# Fitting a helical minibinder to a DUF4440 domain-containing protein

The site on this DUF4440 domain-containing protein posed a problem of mixed chemistry. Leucine and phenylalanine side chains offered nonpolar surface to bury, but they lay among histidine, glutamine, charged residues and backbone groups that are costly to strip of water. A binder had to cover the former while accommodating the latter.

Target sequence: MPPERVSPTTDVHGHVAAYTAAFATGSGAAVDLFYERDAILVPQPGTALTGTAERLAAYEHLLGFGVPMVAETRHLHVTGDIALSVVEWSMRGTARQGYPLDLSGVSADVLRRGSDGRWRYLINNPFGTVEPQVQ

Starting binder sequence: SERLRRLLRRLRRAMARYSGALERALAGGTRQERILAIFFYVLAVILVLAKAKVEAGPEADGGRFVSPETLEWLRERMPPPALRVLERFVARNN

Backbone model:
Amino acid sequence: MPPERVSPTTDVHGHVAAYTAAFATGSGAAVDLFYERDAILVPQPGTALTGTAERLAAYEHLLGFGVPMVAETRHLHVTGDIALSVVEWSMRGTARQGYPLDLSGVSADVLRRGSDGRWRYLINNPFGTVEPQVQ
Amino acid sequence: SERLRRLLRRLRRAMARYSGALERALAGGTRQERILAIFFYVLAVILVLAKAKVEAGPEADGGRFVSPETLEWLRERMPPPALRVLERFVARNN
Repeated sequence: MPPERVSPTTDVHGHVAAYTAAFATGSGAAVDLFYERDAILVPQPGTALTGTAERLAAYEHLLGFGVPMVAETRHLHVTGDIALSVVEWSMRGTARQGYPLDLSGVSADVLRRGSDGRWRYLINNPFGTVEPQVQ
Repeated sequence: SERLRRLLRRLRRAMARYSGALERALAGGTRQERILAIFFYVLAVILVLAKAKVEAGPEADGGRFVSPETLEWLRERMPPPALRVLERFVARNN
């Protein structure tokens, strides 16, 4: 078990900070704690993942660059156990391979408060405001 | 094997979906365009591999995420900048 653990929060306003802290651990398993079992991840436009293994592979791909994520909530709207979240995020720096990385996006996400009172992604759509590029 | 043939077909399809954008980005794109094109191309490959691993089960290929045969096939076909990113992912996950 890693010496440092970050858990999903009971305060929805703390979700993004906790998520980026989990991301900073470099562990896909730590990141996965922030997703509902039935979560949908849209890791690139036009691709929706519903399986745990595929979501883990997507987290691991992004984590593999070793660049911290900076994220700031633009909009958060909460009704009951559901929240709509729009977050500006970026990963800018030198990737572990020595190449410059400059990834960014504005996510469009749905969070759900679980029976344990903790907020997790139900739908995570990191490029939610970007139209698909030419195929 | 039939499983391998199916996997290679899926890989060809995934690479084909993103190859045009990657080729254009490498030929004359900005740095950001190249980074994004490489990112999506490699992600598409990784997702096919991940699905294949789930379908084959945890013990397939000696427990590896991707077989040496499949990785060699990819080395022969992937543009070098994308291959470098994939190989780092494989080193972390195989």

The 94-residue minibinder met the site mainly through helix 2, supported by helices 1 and 4. Each round made one mutation in the best design so far. All structures and binding outcomes here were computed, and none was measured experimentally.

## Round 1: Leu43Tyr

Leu43Tyr was tried first, and predicted binding dropped far below that of the starting design. Leu43, on binder helix 2, had nestled among target Pro43, Gln44, Ala58 and His61. The variant had no reliable bound arrangement, possibly because this space could not accommodate a large, rigid ring.

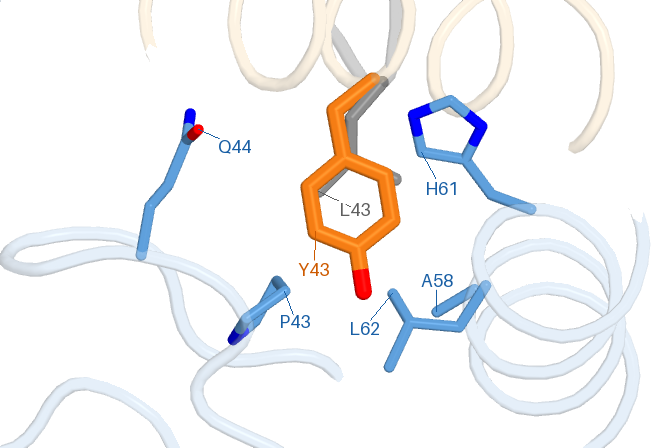
Leu43Tyr near target Pro43, Gln44, Ala58 and His61, with the old side chain in gray, the new one in orange and target residues in blue. The close-ups each come from a single predicted structure, whose polar contacts are dashed; the text counts only contacts that most of the models share.

## Round 2: Leu43His

Predicted binding by the Leu43His variant trailed that of the starting design by a wide margin. Histidine kept leucine's neighbors and hydrogen-bonded to target His61. Binder Ala44 gained a backbone hydrogen bond to target Gln44, while binder Phe39 lost its own to His61. Together with round 1, this suggested that the position suited an aliphatic side chain better than a ring bearing polar atoms. Leu43 stayed.

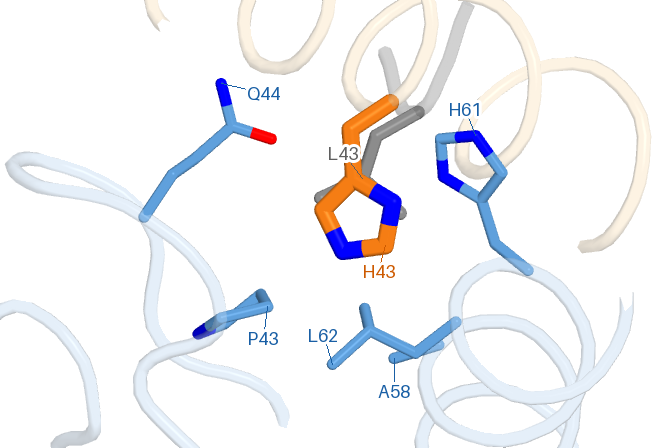
Leu43His beside target Pro43, Gln44, Ala58 and His61.

## Round 3: Phe39Tyr

This round concerned Phe39Tyr, and modelled binding improved over the starting design. Either ring on helix 2 lay against target His61, Leu62, Phe65, Leu103 and Phe127, with a backbone hydrogen bond to His61. Binder Ile35, Leu36 and Val85 gained contacts with target Asp102, Phe127 and Tyr99, respectively, while binder Arg31 left target Pro100. The hydroxyl may have adjusted the binder's seating while preserving aromatic packing. Tyr39 was carried forward.

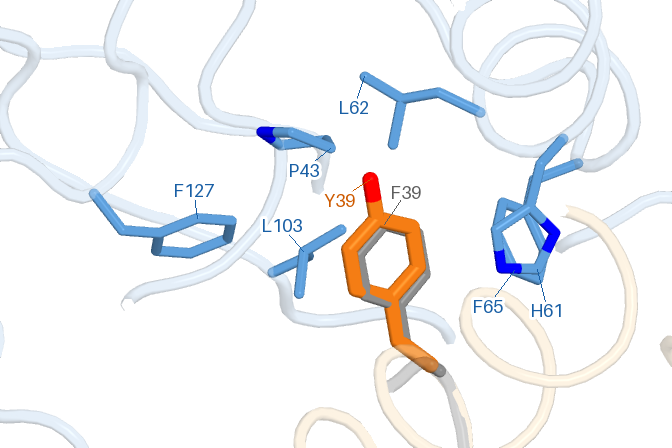
Phe39Tyr among target Pro43, His61, Leu62, Phe65, Leu103 and Phe127.

## Round 4: Phe40Asn

The computed binding outcome for Phe40Asn, compared with the best design so far, was a large loss. Phe40 on helix 2 had covered target Gln44, Pro45 and Phe127 and made a backbone hydrogen bond to Gln44. No dependable complex emerged with asparagine, which was probably too small and polar to replace the ring. Phe40 was retained.

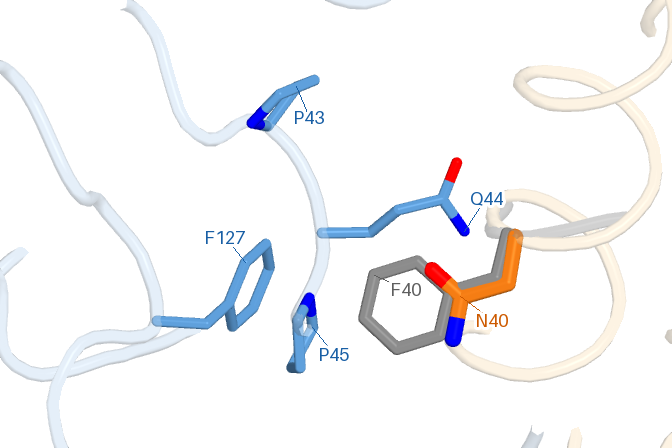
Phe40Asn laid onto the earlier design's pose, near target Gln44, Pro45 and Phe127.

## Round 5: Gln32Arg

Gln32Arg was predicted to make a much looser binder than the best design so far. Gln32, early in helix 2, had touched and hydrogen-bonded to target Asp102. Arginine could in principle pair with that carboxylate, yet the variant could not be placed with confidence. Its bulkier end group may have fitted poorly, and Gln32 stayed.

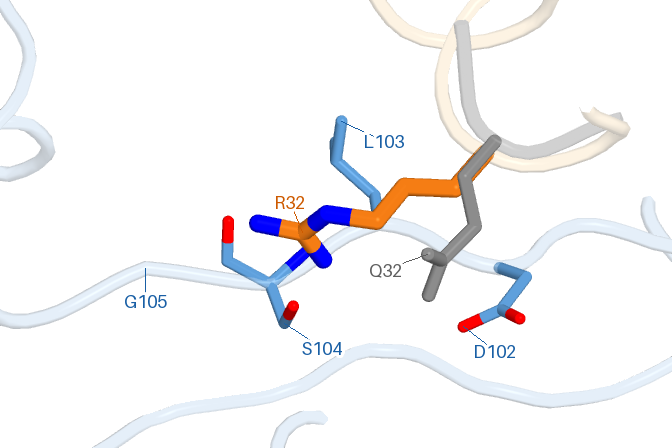
Gln32Arg superimposed on the earlier design's pose, beside target Asp102, Leu103 and Ser104.

## Round 6: Ile46Gln

Following Ile46Gln, predicted affinity decreased sharply from that of the best design so far. Ile46 on helix 2 had rested against Ala57 and His61 of a target helix. The variant's position on the target was uncertain, suggesting that a flexible amide was a poor substitute for compact hydrocarbon. Ile46 was kept.

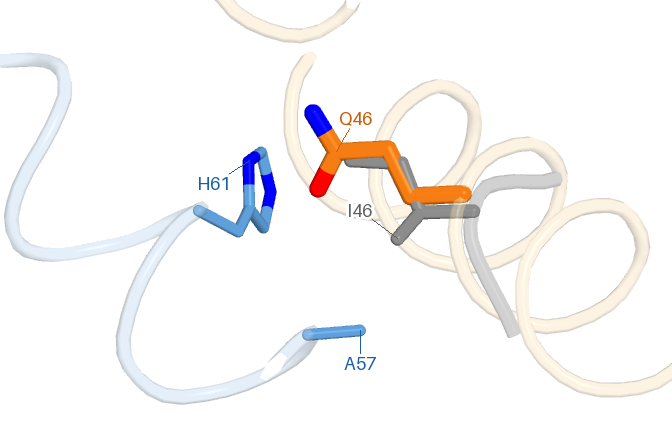
Ile46Gln laid onto the earlier design's pose, with target Ala57 and His61.

## Round 7: Ile35Ser

Ile35Ser was tried, and modelled binding rose far above that of the best design so far. Ile35 on helix 2 had lain across target strand residues Leu101, Asp102 and Leu103. Serine touched only Asp102, but hydrogen-bonded to its backbone. Binder Arg31 also reached target Pro100 and Asp102, and binder Leu36 reached target Leu103.

A small hydroxyl side chain plausibly satisfied a backbone group that isoleucine could only cover, while letting its neighbors approach. Ser35 joined Tyr39 in the best design so far.

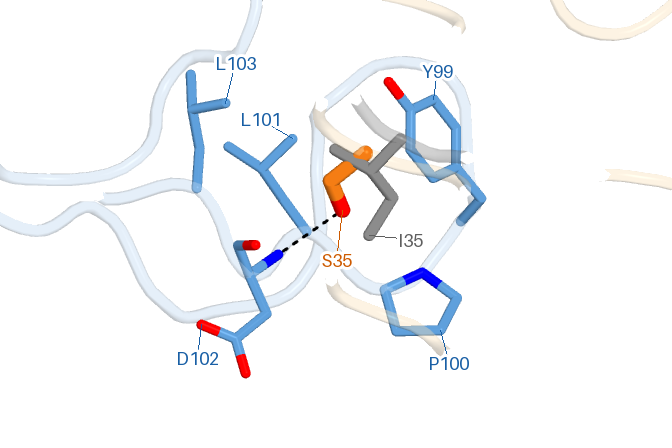
Ile35Ser alongside target Leu101, Asp102 and Leu103.

## Round 8: Gln32Lys

Predicted binding by the Gln32Lys variant resembled that of the best design so far. Lysine still touched target Asp102, but lost the hydrogen bond and approached the like charge of target Arg92. Positive charge alone therefore seemed unlikely to explain round 5. The mutation was not adopted.

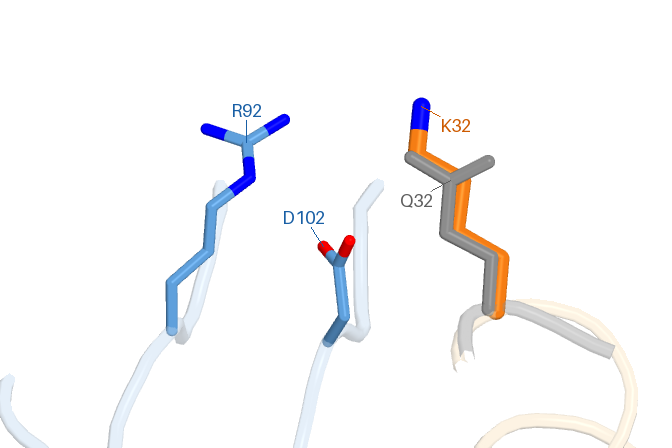
Gln32Lys near target Arg92 and Asp102.

## Round 9: Phe89Tyr

The mutation examined here was Phe89Tyr, and computed binding held level with the best design so far. On binder helix 4, the ring remained against target Glu60 and His61 but left Ala57, while binder Tyr18 gained packing against target Gln44. The hydroxyl found no hydrogen-bond partner on the target and apparently added little. Phe89 remained.

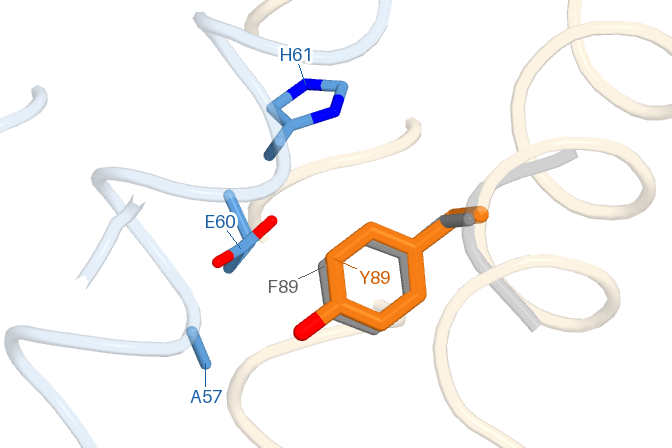
Phe89Tyr beside target Ala57, Glu60 and His61.

## Round 10: Leu36Asn

For Leu36Asn, the predicted binding outcome against the best design so far was a wash. Leu36 on helix 2 had contacted target Leu103 and Phe127, whereas asparagine only grazed Leu103. Hydrogen bonds from binder Gln32 and Phe40 also disappeared, although binder Ser35 gained contact with target Leu103. The contacts did not explain why these losses cost so little. Leu36 stayed.

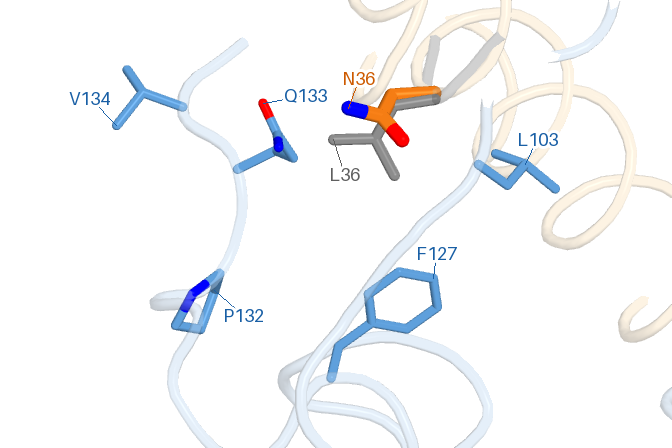
Leu36Asn with target Leu103, Phe127 and Pro132.

## Round 11: Val85Tyr

Val85Tyr was expected to give a looser binder than the best design so far. Val85 on helix 4 had fitted against target Phe65, Gln97 and Tyr99, and tyrosine exchanged the Tyr99 contact for Ala95. Binder Arg84 gained a hydrogen bond to target Tyr99, but binder Ile38 and Arg88 lost packing against target Tyr99 and Arg96, respectively. The larger ring may have unsettled its neighbors, and Val85 was kept.

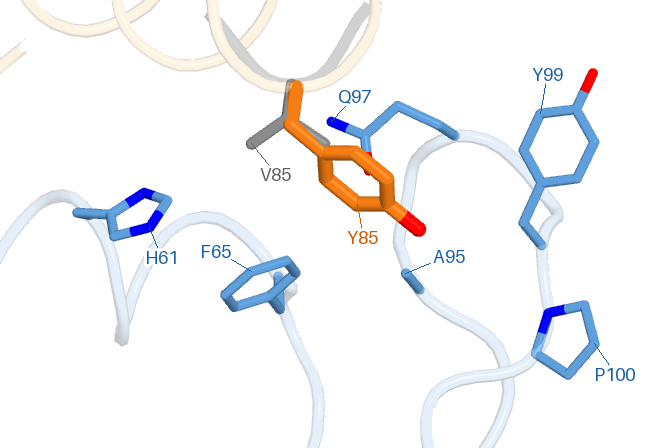
Val85Tyr among target Phe65, Ala95, Gln97 and Tyr99.

## Round 12: Arg88Thr

After Arg88Thr, modelled affinity was maintained relative to the best design so far. Arg88 on helix 4 had touched target Gln97 and the similarly charged Arg96. Threonine left Arg96, touched target Gly64 and hydrogen-bonded to Gln97. However, binder Arg92 now approached target Arg96, perhaps offsetting the relief from repulsion. The mutation was set aside.

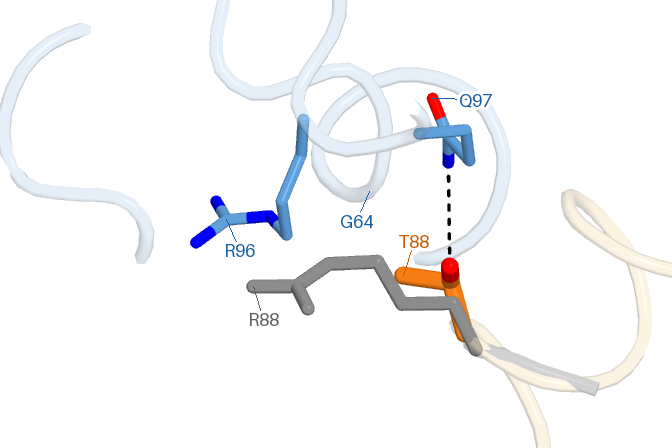
Arg88Thr near target Gly64, Arg96 and Gln97.

## Round 13: Ile46Trp

Ile46Trp was tried, and predicted binding dropped steeply from the best design so far. Isoleucine had touched target His61, and tryptophan added packing against target Ala57 and a hydrogen bond to its backbone. Yet binder Leu43 lost target Ala58, and binder Phe89 lost target Ala57 and Glu60. The indole seemed to gain its contacts at its neighbors' expense. Ile46 stayed.

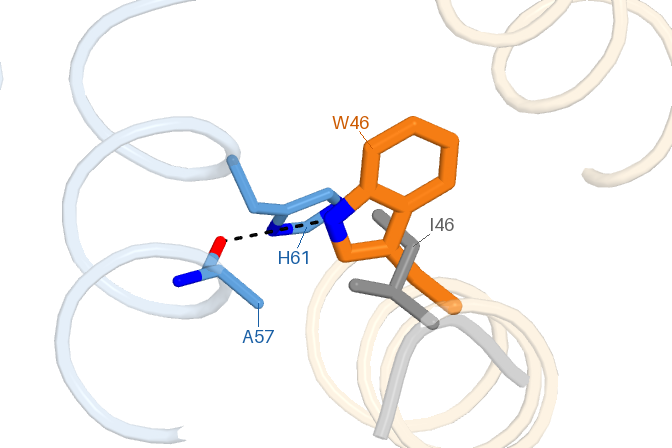
Ile46Trp beside target Ala57 and His61.

## Round 14: Arg24Lys

Computed binding by the Arg24Lys variant was close to that of the best design so far. Arg24 on helix 1 had only brushed target Gln135, and lysine made no lasting contact. Little appeared to be at stake at this edge of the interface, and Arg24 remained.

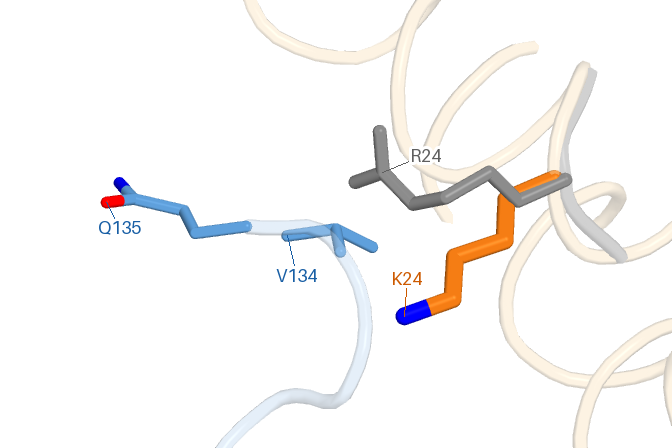
Arg24Lys with target Val134 and Gln135.

## Round 15: Tyr39Val

This round examined Tyr39Val, and predicted binding worsened greatly against the best design so far. In that design, Tyr39 lay among target His61, Leu62, Phe65, Leu103 and Phe127 and also hydrogen-bonded to the backbone of target Pro43. Valine yielded no trustworthy complex, probably because it could neither fill the pocket nor supply that bond. Tyr39 was retained.

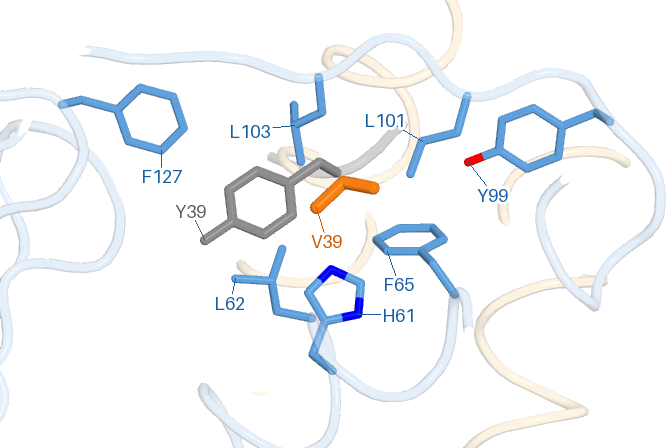
Tyr39Val laid onto the earlier design's pose, among target His61, Leu62, Phe65, Leu103 and Phe127.

## Round 16: Leu47Val

The modelled binding outcome for Leu47Val was about even with the best design so far. On helix 2, valine preserved leucine's contact with target Leu49 and added target Thr47, while binder Lys51 formed a salt bridge with target Glu54. Either aliphatic side chain seemed adequate, and the added contacts brought no clear advantage. Leu47 stayed.

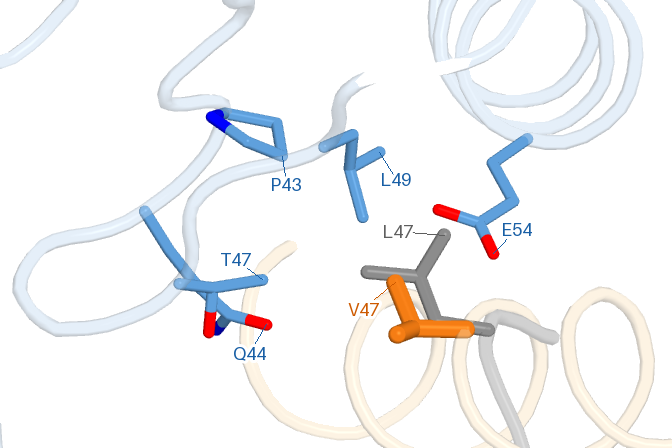
Leu47Val near target Thr47, Leu49 and Glu54.

## Round 17: Arg24Leu

Arg24Leu was predicted to leave the binder neither tighter nor looser than the best design so far. Leucine gave up the faint contact with target Gln135 and found no stable replacement. As with lysine, the result suggested that this helix 1 position contributed little, whether charged or not. The mutation was not carried forward.

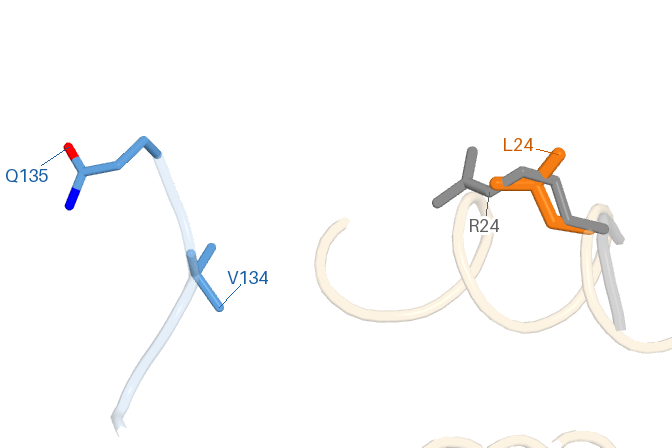
Arg24Leu with target Val134 and Gln135.

## Round 18: Gln32Arg

Following Gln32Arg, this time with Ser35 present, computed affinity decreased greatly from that of the best design so far. The binder shifted on the target, and arginine found no steady partner where glutamine had hydrogen-bonded to target Asp102. Binder Ile38 and Val85 both lost target Tyr99. Since lysine had been tolerated, arginine's size or shape seemed the likelier cause. Gln32 was kept.

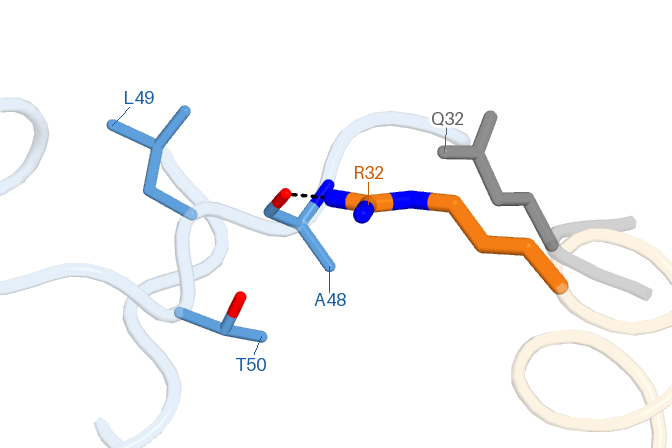
Gln32Arg with the earlier binder laid onto the variant's pose, showing target Ala48, Leu49 and Thr50.

## Round 19: Tyr39Lys

Tyr39Lys was tried, and modelled binding fell far below that of the best design so far. The mutation removed the ring that had filled the pocket lined by target Leu62, Phe65, Leu103 and Phe127, and no bound geometry could be confidently assigned. Lost aromatic packing was a plausible cause, as with valine, perhaps compounded by the cost of burying a charge. Tyr39 stayed.

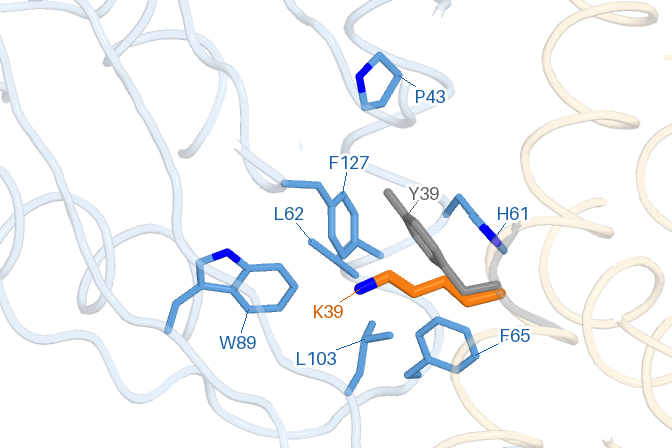
Tyr39Lys superimposed on the earlier design's pose, among target Pro43, His61, Leu62, Phe65, Leu103 and Phe127.

## The final design and what the target favors

The best design overall carried Phe39Tyr and Ile35Ser. It ranked far above the start in predicted binding, and its interface was modelled with confidence.

Final binder sequence: SERLRRLLRRLRRAMARYSGALERALAGGTRQERSLAIYFYVLAVILVLAKAKVEAGPEADGGRFVSPETLEWLRERMPPPALRVLERFVARNN

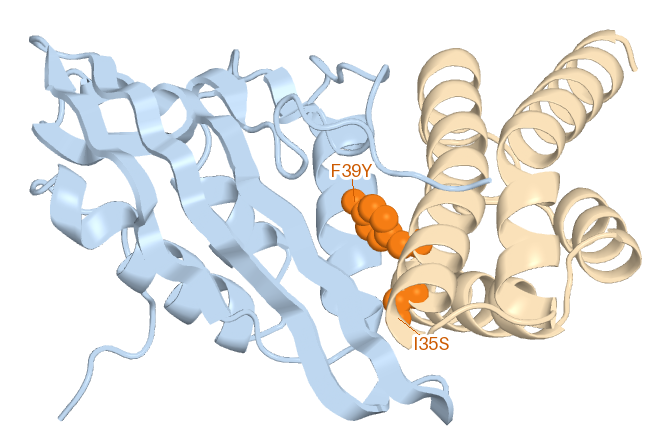
The whole final complex, with the target in pale blue, the binder in pale orange and the side chains changed by Ile35Ser and Phe39Tyr as orange spheres.

The predictions favored an interface carried by binder helix 2. Position 39 called for an aromatic ring, preferably tyrosine, in the target's largely nonpolar pocket, and position 35 did better with a small serine able to hydrogen-bond to the target strand's backbone. Binder Phe40 was favored against the target loops, as were aliphatic Leu43 and Ile46 beside target His61. On helix 4, compact Val85 was preferred to tyrosine. Binder position 32 accepted glutamine or lysine, and positions 24, 36, 47, 88 and 89 tolerated the substitutions tried.

The predictions argued against arginine at binder position 32, removing the rings at 39 or 40, polar rings at 43, and polar or oversized side chains at 46. A new hydrogen bond was not sufficient in itself: it accompanied a large predicted gain at 35, where neighboring residues also gained contacts, but large predicted losses at 43 and 46, where neighbors gave some up.